# Supplementary Note: Substitutions in a Nanobody Against the Periplasmic Protein LptC

## The target surface and the starting binder

The nanobody covers a patch of LptC, the periplasmic protein of the lipopolysaccharide export system, from Colwelliaceae. Most of the patch is strand: N35 to N37, R42 to I46, W98 to E102, and I104 to E113. The loop residues P38 and T40 lie at one edge. The surface is mixed, with greasy and aromatic residues (I46, L99, Y111) beside acids (E44, E102, E113) and one base, R42.

Target sequence: MSKVFSKYIIAIYFYVGLVASATGHTYFFGVSDLNVNPKTQRIEIIHQYTGHDIENAIAEGKQIHFSAEHKNYDLYIQQYFEQQFTLTQNKIKVPLNWLGFEVISGKIIAYQESTQQTFLSQMVVKNAILTDTYPKQVNTVNFQGVDLQGKAFFGSLTFDHRSKEEKITSQLVHE

Starting binder sequence: DVQLQASGGGSVQAGGSLRLSCVASQNIFSSVAAGWYRQVPGSQRERVALIFGDNIFYAGSVEGRFTISRDNAKNSIYLQMNNLKPEDSAVYYCRALRGRSYWGQGTQVTVSS

In silico complex, binder last:
Amino acid sequence: MSKVFSKYIIAIYFYVGLVASATGHTYFFGVSDLNVNPKTQRIEIIHQYTGHDIENAIAEGKQIHFSAEHKNYDLYIQQYFEQQFTLTQNKIKVPLNWLGFEVISGKIIAYQESTQQTFLSQMVVKNAILTDTYPKQVNTVNFQGVDLQGKAFFGSLTFDHRSKEEKITSQLVHE
Amino acid sequence: DVQLQASGGGSVQAGGSLRLSCVASQNIFSSVAAGWYRQVPGSQRERVALIFGDNIFYAGSVEGRFTISRDNAKNSIYLQMNNLKPEDSAVYYCRALRGRSYWGQGTQVTVSS
């Protein structure tokens, strides 16, 4: 009885150990939504990223221990998003107001809003969030708004460590 | 300096309704992420509902029963709470996110079985 259990226990333990050794990050996706609010004419931005990954990226970049108990936790999160995500139109950086963030179910959900600017057409989006820390990171930016003629358009852009800047054009809108 | 005043709490039996109000001292709710949070003594404060522009988020435990709304002309956000349950009993806080957090004082909600 003991030798038979020992044989199966070793096999089960080896299988579990192999799976545990392979449990690195296998899901490297982030999403940002850009919506032009028709009432305010501002771009509303919602970022959703794995919280632990953002914390690790900040810790690595600053060479510090970094967690929710850190005295500068909120500030460093803000600085990271402001550095890694920008909007440019006509070669001029679009000013963004940082509204804050929350941690919900292991995700950081961050909120920004443009100070002005109502049109997404020809805007250059920089999104380098997590792409230097995790080479497998893929980020999607979904956008919704109106063009200069008031016609609704929407679409998405994809970013990774090799493509950190993408331009919103009419060619990206289906229909 | 932004100040938030929450009100509308009270006691109600299960199945009842309440409406919470949060009034800001300045016209800020058009350009912030704002919402309602609740806390039972000894627990962490949890998000109940949040509004940001046209985006609305609810905790799963209140979805379908609670409705957040905003009235920018009155510098206010609201939480309509329907079909209240004893587990909804908590102190409810409003919050505005605008570079930092601004919190209202709490309003007590007590739901008896």
């Amino acid at each position: 009885m003991s030798k038979v259990f020992s044989k199966y226990i070793i096999a089960i333990y080896f299988y579990v150990g192999l799976v545990a050794s392979a449990t690195g990050h296998t899901y490297f996706f982030g999403v940002s939504d850009l919506n032009v609010n028709p009432k305010t004419q501002r771009i509303e931005i919602i970022h959703q990223y794995t919280g632990h990954d953002i914390e690790n990226a900040i810790a690595e970049g600053k060479q510090i221990h970094f967690s929710a108990e850190h005295k500068n936790y909120d500030l460093y999160i803000q600085q990271y998003f402001e550095q890694q995500f920008t909007l440019t139109q006509n070669k001029i950086k679009v000013p963004l107001n940082w509204l804050g963030f929350e941690v919900i179910s292991g995700k950081i959900i961050a909120y920004q809003e443009s100070t002005q600017q109502t049109f997404l057409s020809q805007m250059v989006v920089k999104n380098a969030i997590l792409t230097d820390t995790y080479p497998k990171q893929v980020n999607t930016v979904n956008f919704q708004g109106v063009d200069l003629q008031g016609k609704a358009f929407f679409g998405s852009l994809t970013f990774d460590h090799r493509s950190k800047e993408e331009k919103i054009t009419s060619q990206l809108v289906h229909e | 300096d932004v100040q938030l005043q929450a009100s509308g709490g009270g006691s109600v039996q299960a199945g009842g309704s309440l409406r919470l109000s949060c009034v800001a001292s300045q016209n800020i709710f058009s350009s912030v992420a704002a919402g309602w949070y609740r806390q039972v003594p000894g627990s962490q404060r949890e998000r109940v509902a949040l509004i940001f522009g046209d985006n609305i988020f609810y905790a799963g435990s209140v979805e379908g029963r609670f409705t957040i709304s905003r009235d920018n002309a009155k510098n206010s956000i609201y939480l309509q709470m329907n079909n209240l349950k004893p587990e909804d009993s908590a102190v409810y806080y409003c919050r505005a996110l605008r570079g930092r957090s601004y919190w209202g004082q709490g309003t007590q909600v007590t739901v008896s079985s």

Residues are numbered sequentially along each chain as shown, not by an antibody scheme. Structures and binding effects alike are computed, the effects by scoring interfaces that a model builds; nothing here is measured.

In the starting model, binder residues R47 (framework) and R95 (CDR3) form salt bridges with target E102, and Y37 hydrogen-bonds to the same acid. A33, L50 and L97 pack against target Y111. F52, in CDR2, spans E44, I46, L99 and Y111, while N55 and F57 rest on I46. In CDR3, the backbones of R98 and G99 pair with the target strand at W98 and L99. Each mutant below is compared with the running best, which at first is this starting binder.

## G53→L with G99→R

The mutant carrying G53→L in CDR2 and G99→R in CDR3 is predicted to bind far worse, so the starting binder remains the running best. G53 lies lightly against target N37 and E44, and G99 pairs through its backbone with W98 and L99. With both substitutions, the model no longer settles on a definite placement. A likely reason is bulk, since both glycines give way to much larger side chains at close quarters, but the pair does not show which one matters more.

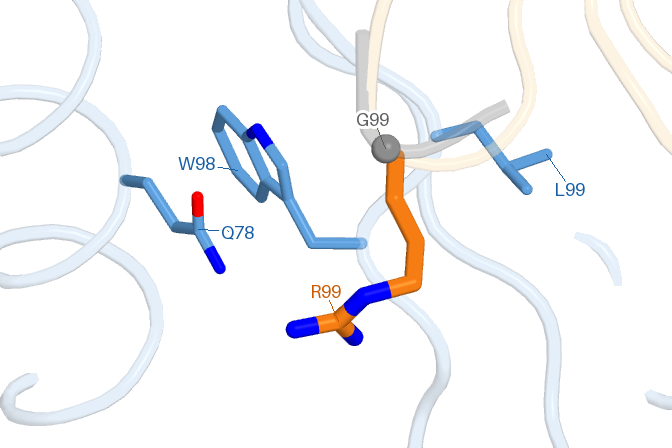
Close-up of G99→R laid onto the earlier design's pose, with the old side chain gray, the new one orange, and target residues Q78, W98 and L99 blue. In every panel, a dashed line is a polar contact in that particular model; the discussion ignores those that don't recur across predictions.

## G53→R with N55→S

G53→R and N55→S, both in CDR2, are together predicted to be strongly damaging, and the running best is unchanged. N55 packs on target I46, two residues along from G53 and its light contacts with N37 and E44. The mutant has no reliable modelled pose, so its new contacts cannot be read. Arginine could in principle attract the acid E44; its size may outweigh that benefit, though the smaller serine may also contribute.

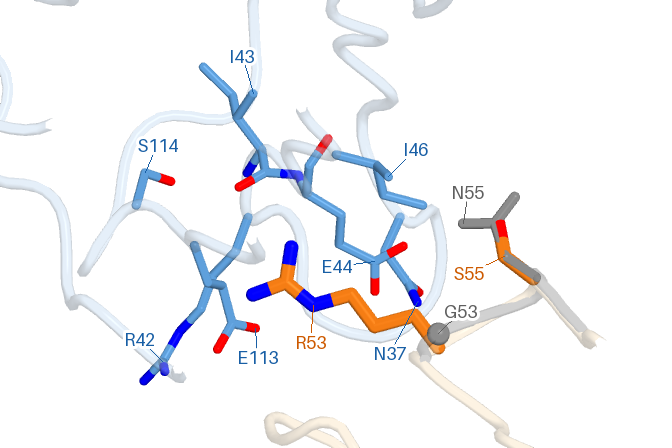
G53→R and N55→S laid onto the earlier design's pose, near target residues N37, R42, I43, E44, I46, E113 and S114.

## R98→N

Predicted binding is stronger with R98→N, a single substitution in CDR3, and this mutant becomes the running best. R98 meets target L99 through a backbone-to-backbone hydrogen bond; in the new model, N98 only grazes L99. The contacts therefore do not explain the gain. One possibility is that a smaller, uncharged side chain sits more easily beside a greasy leucine.

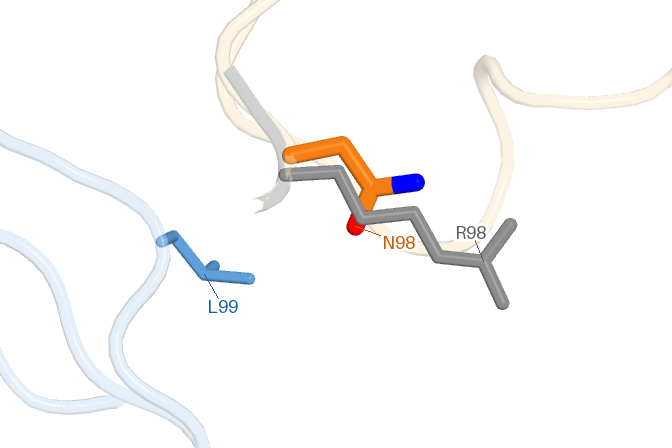
R98→N beside target residue L99.

## F52→I with D54→K

The CDR2 pair F52→I and D54→K is predicted to destabilize the complex severely, and the R98→N mutant stays the running best. F52 is a broad aromatic contact, reaching target E44, I46, L99 and Y111, whereas D54 only skims N37, P38 and E44. The modelled interface loses its definite arrangement. Isoleucine is smaller than phenylalanine and not aromatic, so it probably covers this patch less well. Lysine has the right charge for E44, but any help it gives does not rescue the pair.

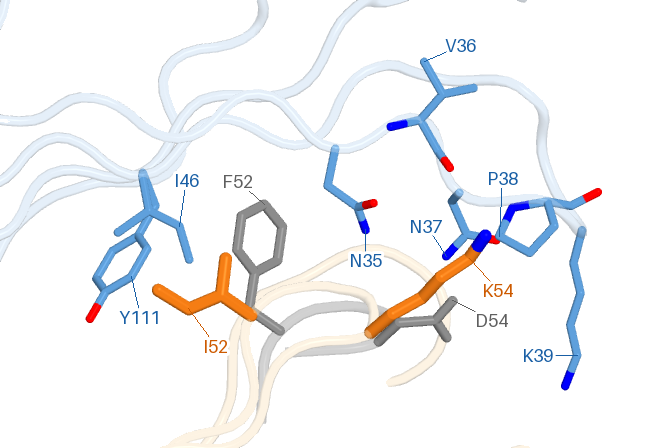
F52→I and D54→K laid onto the earlier design's pose, with target residues N35, V36, N37, P38, K39, I46 and Y111.

## G53→R

G53→R, now alone, is predicted to be strongly damaging, and it is not carried forward. The glycine it replaces sits lightly by target N37 and E44, and the model again finds no dependable pose. This case isolates the substitution: on the R98→N background, arginine at position 53 is enough to spoil the predicted complex. Since its charge should suit E44, the size of the side chain is the likelier problem.

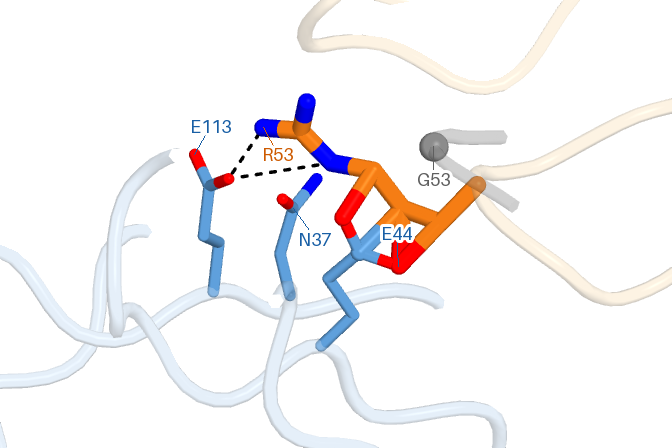
G53→R near target residues N37, E44 and E113.

## N55→S with L97→I

Predicted binding is far weaker when N55→S in CDR2 is joined by L97→I in CDR3, so the running best holds. In that running best, N55 hydrogen-bonds to target E44 and packs on I46; S55 keeps neither contact and only brushes N35. I97 shifts from Y111 to G100. Serine's shorter side chain plausibly reaches less of the surface, and the lost contact with Y111 may add to the harm. The two effects cannot be separated here.

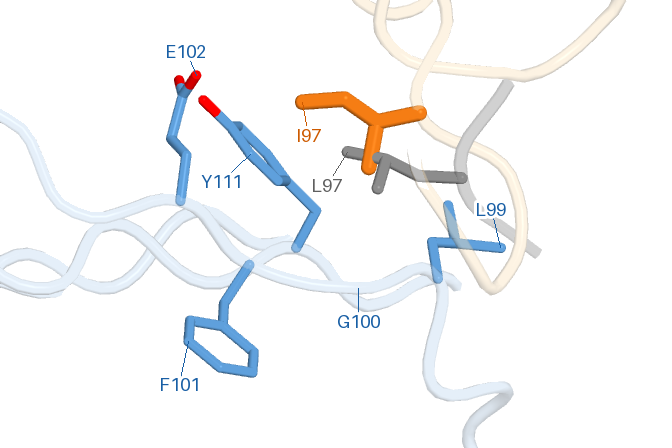
L97→I near target residues L99, G100, F101, E102 and Y111.

## R95→L with G99→S

With R95→L and G99→S, both in CDR3, the mutant is predicted to bind far worse, and it is set aside. R95 forms a salt bridge with target E102, and G99 contributes a backbone hydrogen bond to L99. No trustworthy pose remains in which to trace either contact. Leucine carries no charge to pair with E102, which is a sufficient chemical reason for some loss, but the part played by serine is unresolved.

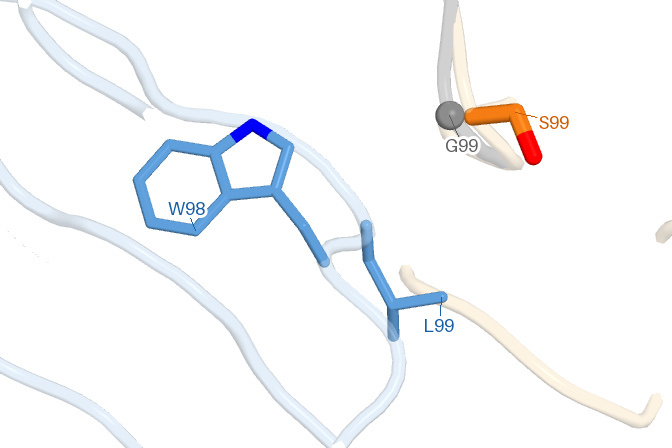
G99→S laid onto the earlier design's pose, near target residues W98 and L99.

## S31→Y with L97→F

The pair S31→Y in CDR1 and L97→F in CDR3 is predicted to be advantageous, and the mutant becomes the running best. S31 merely touches target L99 and E113, while Y31 packs on T40 and R42. L97 packs on Y111 alone; F97 keeps that contact and adds L99, G100 and E102. The larger aromatic side chains probably cover more of the target, enough to offset the loss of N55's hydrogen bond to E44. The pair leaves open how the gain is shared.

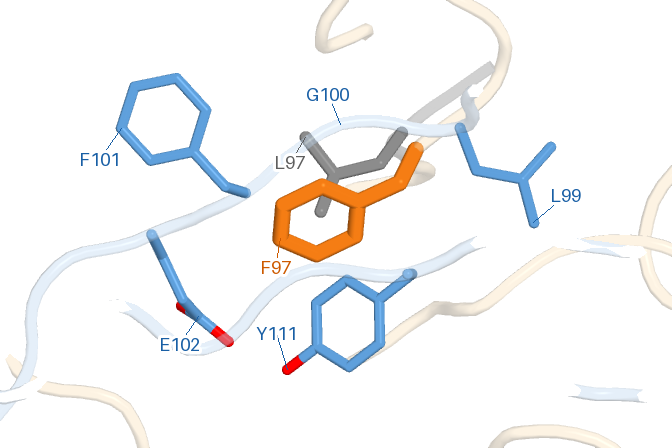
L97→F against target residues L99, G100, F101, E102 and Y111.

## Y31→R with L50→N

Replacing the new Y31 with arginine, alongside L50→N in CDR2, is predicted to destabilize the complex greatly. The running best keeps Y31 and L50. Y31 packs on target T40 and R42, and L50 packs on Y111, but the mutant's model gives no consistent placement for either replacement. Arginine near R42 brings like charges together, and asparagine is more polar than the leucine that meets Y111. Either change could account for the result.

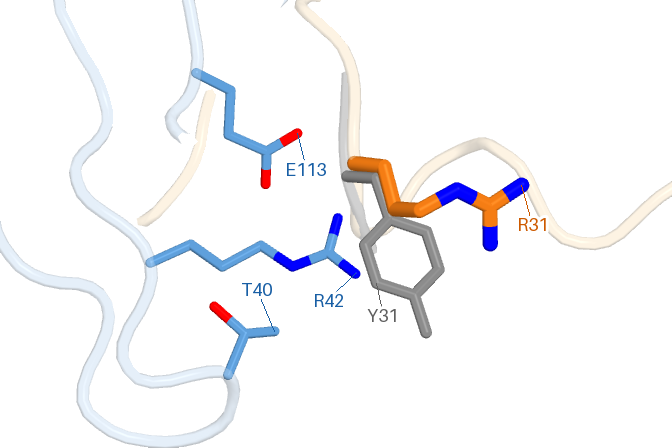
Y31→R laid onto the earlier design's pose, near target residues T40, R42 and E113.

## N55→P

N55→P, a lone substitution in CDR2, is predicted to be strongly damaging, and asparagine stays. N55 packs on target I46. In the mutant the whole binder adopts a different pose, with P55 against L99 and E113. Proline is rigid and has no polar side-chain group, so it may not suit the loop shape that N55 allows. The new contacts evidently do not make up for the old arrangement.

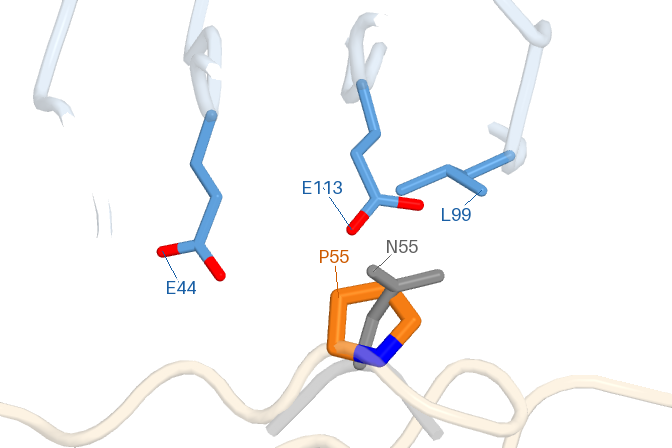
N55→P in its new pose, with the old binder laid onto it, near target residues E44, L99 and E113.

## D54→I with N98→R

D54→I in CDR2, combined with N98→R in CDR3, is predicted to stabilize the complex, and this mutant is the new running best. D54 only skims target P38 and E44. I54 packs on N35 and N37, and its backbone hydrogen-bonds to E44; N55 also gains hydrogen bonds to N35 and E44. Removing an acid from beside E44 probably eases a like-charge clash. R98, the starting residue restored, makes the same backbone bond to L99 as N98 does, so the contacts point to position 54 without proving its share.

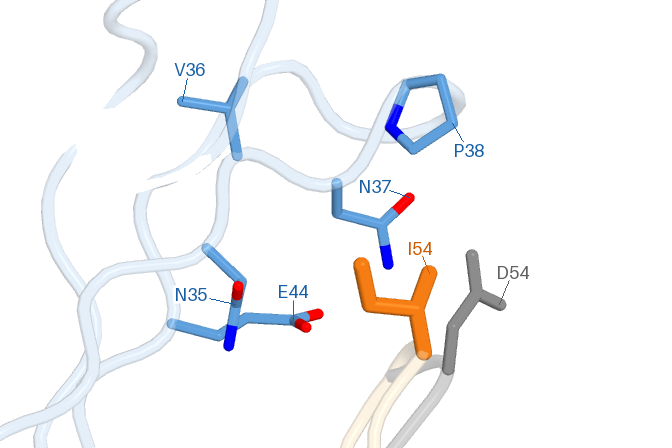
D54→I near target residues N35, V36, N37, P38 and E44.

## S30→G with F97→L

S30→G in CDR1 and F97→L in CDR3 together give weaker predicted binding, and the running best is retained. Residue 30 has no steady contact with the target in either model. F97 packs on L99, G100, E102 and Y111, but L97 holds only Y111, and I54 loses its packing on N35. The smaller, non-aromatic leucine likely covers less surface. An indirect effect of S30→G is not excluded.

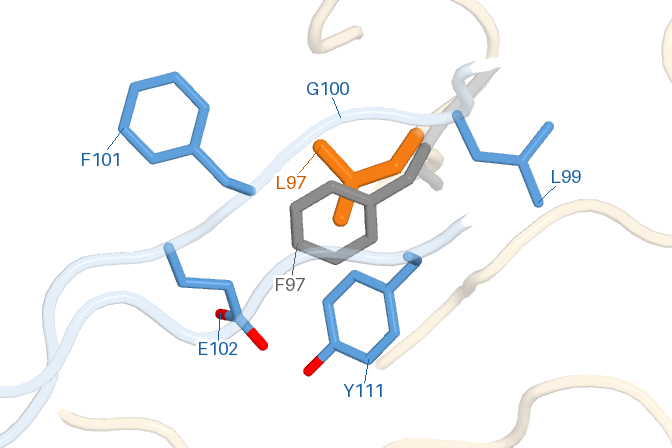
F97→L near target residues L99, G100, F101, E102 and Y111.

## I54→E with F97→A

The mutant with I54→E and F97→A is predicted to bind far worse, and neither substitution is kept. I54 packs on target N35 and N37 and bonds to E44 through its backbone, while F97 covers L99, G100, E102 and Y111. The model offers no settled pose for the replacements. Glutamate puts a negative charge back near E44, and alanine removes most of a large aromatic surface; both plausibly hurt.

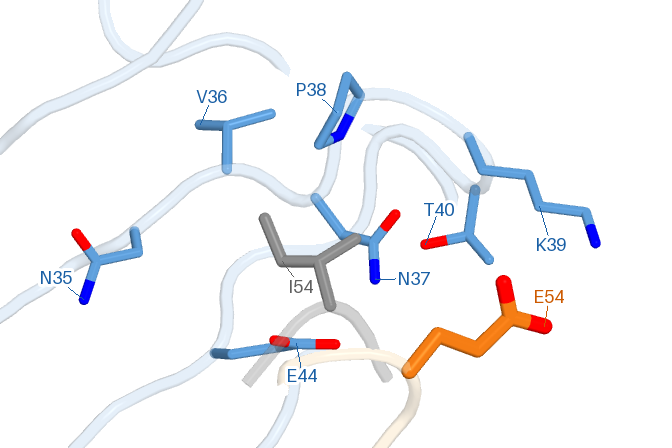
I54→E near target residues N35, V36, N37, P38, K39, T40 and E44.

## L50→M with R100→H

L50→M in CDR2 and R100→H in CDR3 are together predicted to be damaging, though not drastically so, and the running best stands. L50 packs on target Y111, whereas M50 only grazes Y111 and E102. At position 100, both arginine and histidine lie lightly against L99. The contacts therefore suggest that methionine, more flexible than leucine, packs less firmly here, with R100→H as an untested contributor.

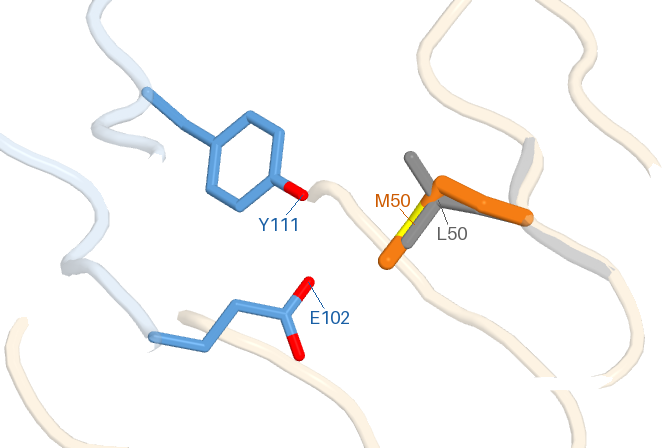
L50→M, with the old binder laid onto the new pose, near target residues E102 and Y111.

## R98→N with G99→L

Predicted binding is far weaker with R98→N and G99→L side by side in CDR3, and the mutant is dropped. Both backbones still hydrogen-bond to target L99, and L99 of the binder gains packing on W98 of the target. However, F97 loses its packing on the target's L99. The bulk of leucine in place of glycine may disturb its neighbour. R98→N also takes part, so the fault cannot be pinned on one residue.

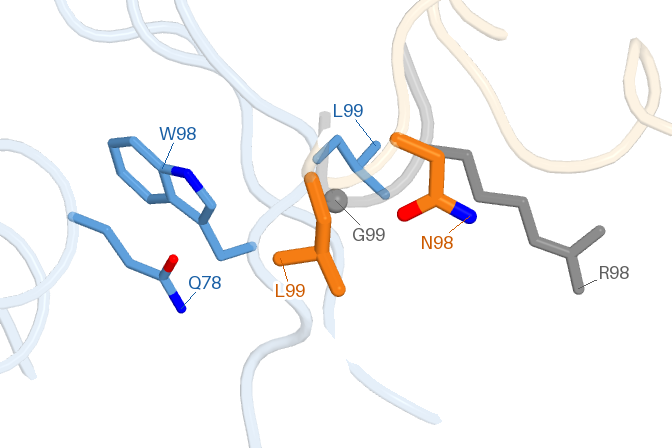
G99→L and R98→N near target residues Q78, W98 and L99.

## A33→Y

A33→Y, a single substitution in CDR1, is predicted to be severely destabilizing, and alanine remains in the running best. A33 is a small side chain that packs directly on target Y111. With tyrosine there, the model yields no firm pose. Although aromatic residues often suit one another, tyrosine is far larger than alanine, and the space beside Y111 is probably too tight for it.

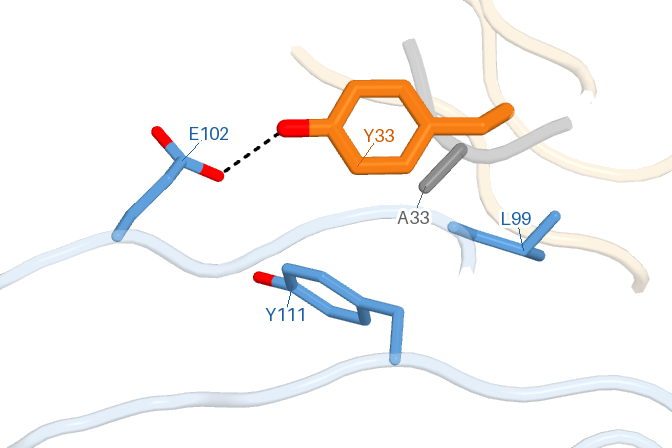
A33→Y near target residues L99, E102 and Y111.

## Y31→F with G99→T

Y31→F in CDR1, with G99→T in CDR3, is predicted to bind worse, and the running best is not replaced. Y31 packs on target R42; F31 leaves it and only touches L99 and E113. T99 keeps the backbone bond to L99 and adds a side-chain hydrogen bond to the backbone of W98. R98 gains a salt bridge with E113 but comes close to the like-charged R42 and loses its backbone bond to L99, while A33 loses Y111. The new polar contacts appear not to repay those losses, and the pair does not say which substitution causes them.

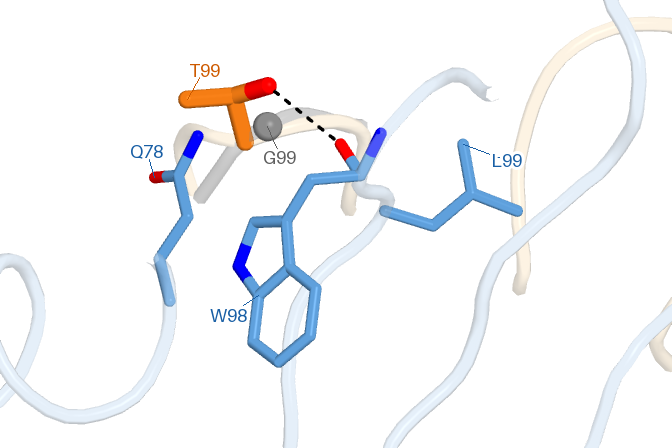
G99→T near target residues Q78, W98 and L99.

## The best design

The overall best is the mutant that introduces D54→I on top of S31→Y and L97→F. Position 98 is arginine again, so three residues differ from the starting binder. Its predicted binding is far stronger than the starting binder's, and its modelled interface is confident.

Final binder sequence: DVQLQASGGGSVQAGGSLRLSCVASQNIFSYVAAGWYRQVPGSQRERVALIFGINIFYAGSVEGRFTISRDNAKNSIYLQMNNLKPEDSAVYYCRAFRGRSYWGQGTQVTVSS

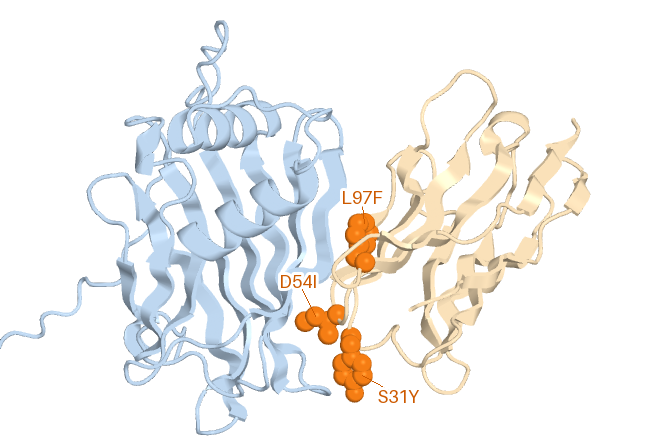
The whole final complex, with the target pale blue, the binder pale orange, and the side chains that differ from the start shown as orange spheres.

## What this target wants from a binder

The predictions favor a greasy, partly aromatic centre flanked by well-placed charge. Around target Y111 and L99, they favor phenylalanine at 97 and 52, leucine at 50 and a small alanine at 33. Tyrosine at 33 fails alone. Smaller or more polar replacements at 50, 52 and 97 fare worse, but always in pairs, so those preferences are likely, not proven.

Target E102 calls for positive charge. R95 and R47 supply it, with Y37 adding a hydrogen bond. Only R95 is varied, and its loss comes together with a change at G99.

Along the edge formed by N35, N37 and E44, isoleucine at 54 looks best, and a negative charge there seems unwise. Asparagine at 55 is worth keeping: proline fails alone, and serine fails in both pairs that include it. Glycine at 53 should stay, since arginine fails there by itself. Near R42, tyrosine at 31 is favored over arginine or phenylalanine, again on paired evidence.

Glycine at 99 is the cautious choice, because every mutant that replaces it does worse, though never alone. Position 98 is less clear: asparagine helps the starting binder, yet arginine returns in the best design. There the backbone contact with L99 may matter more than the side chain. Overall, what to avoid is bulk at 33 and 53, proline at 55, and, more tentatively, lost aromatic cover at 52 and 97.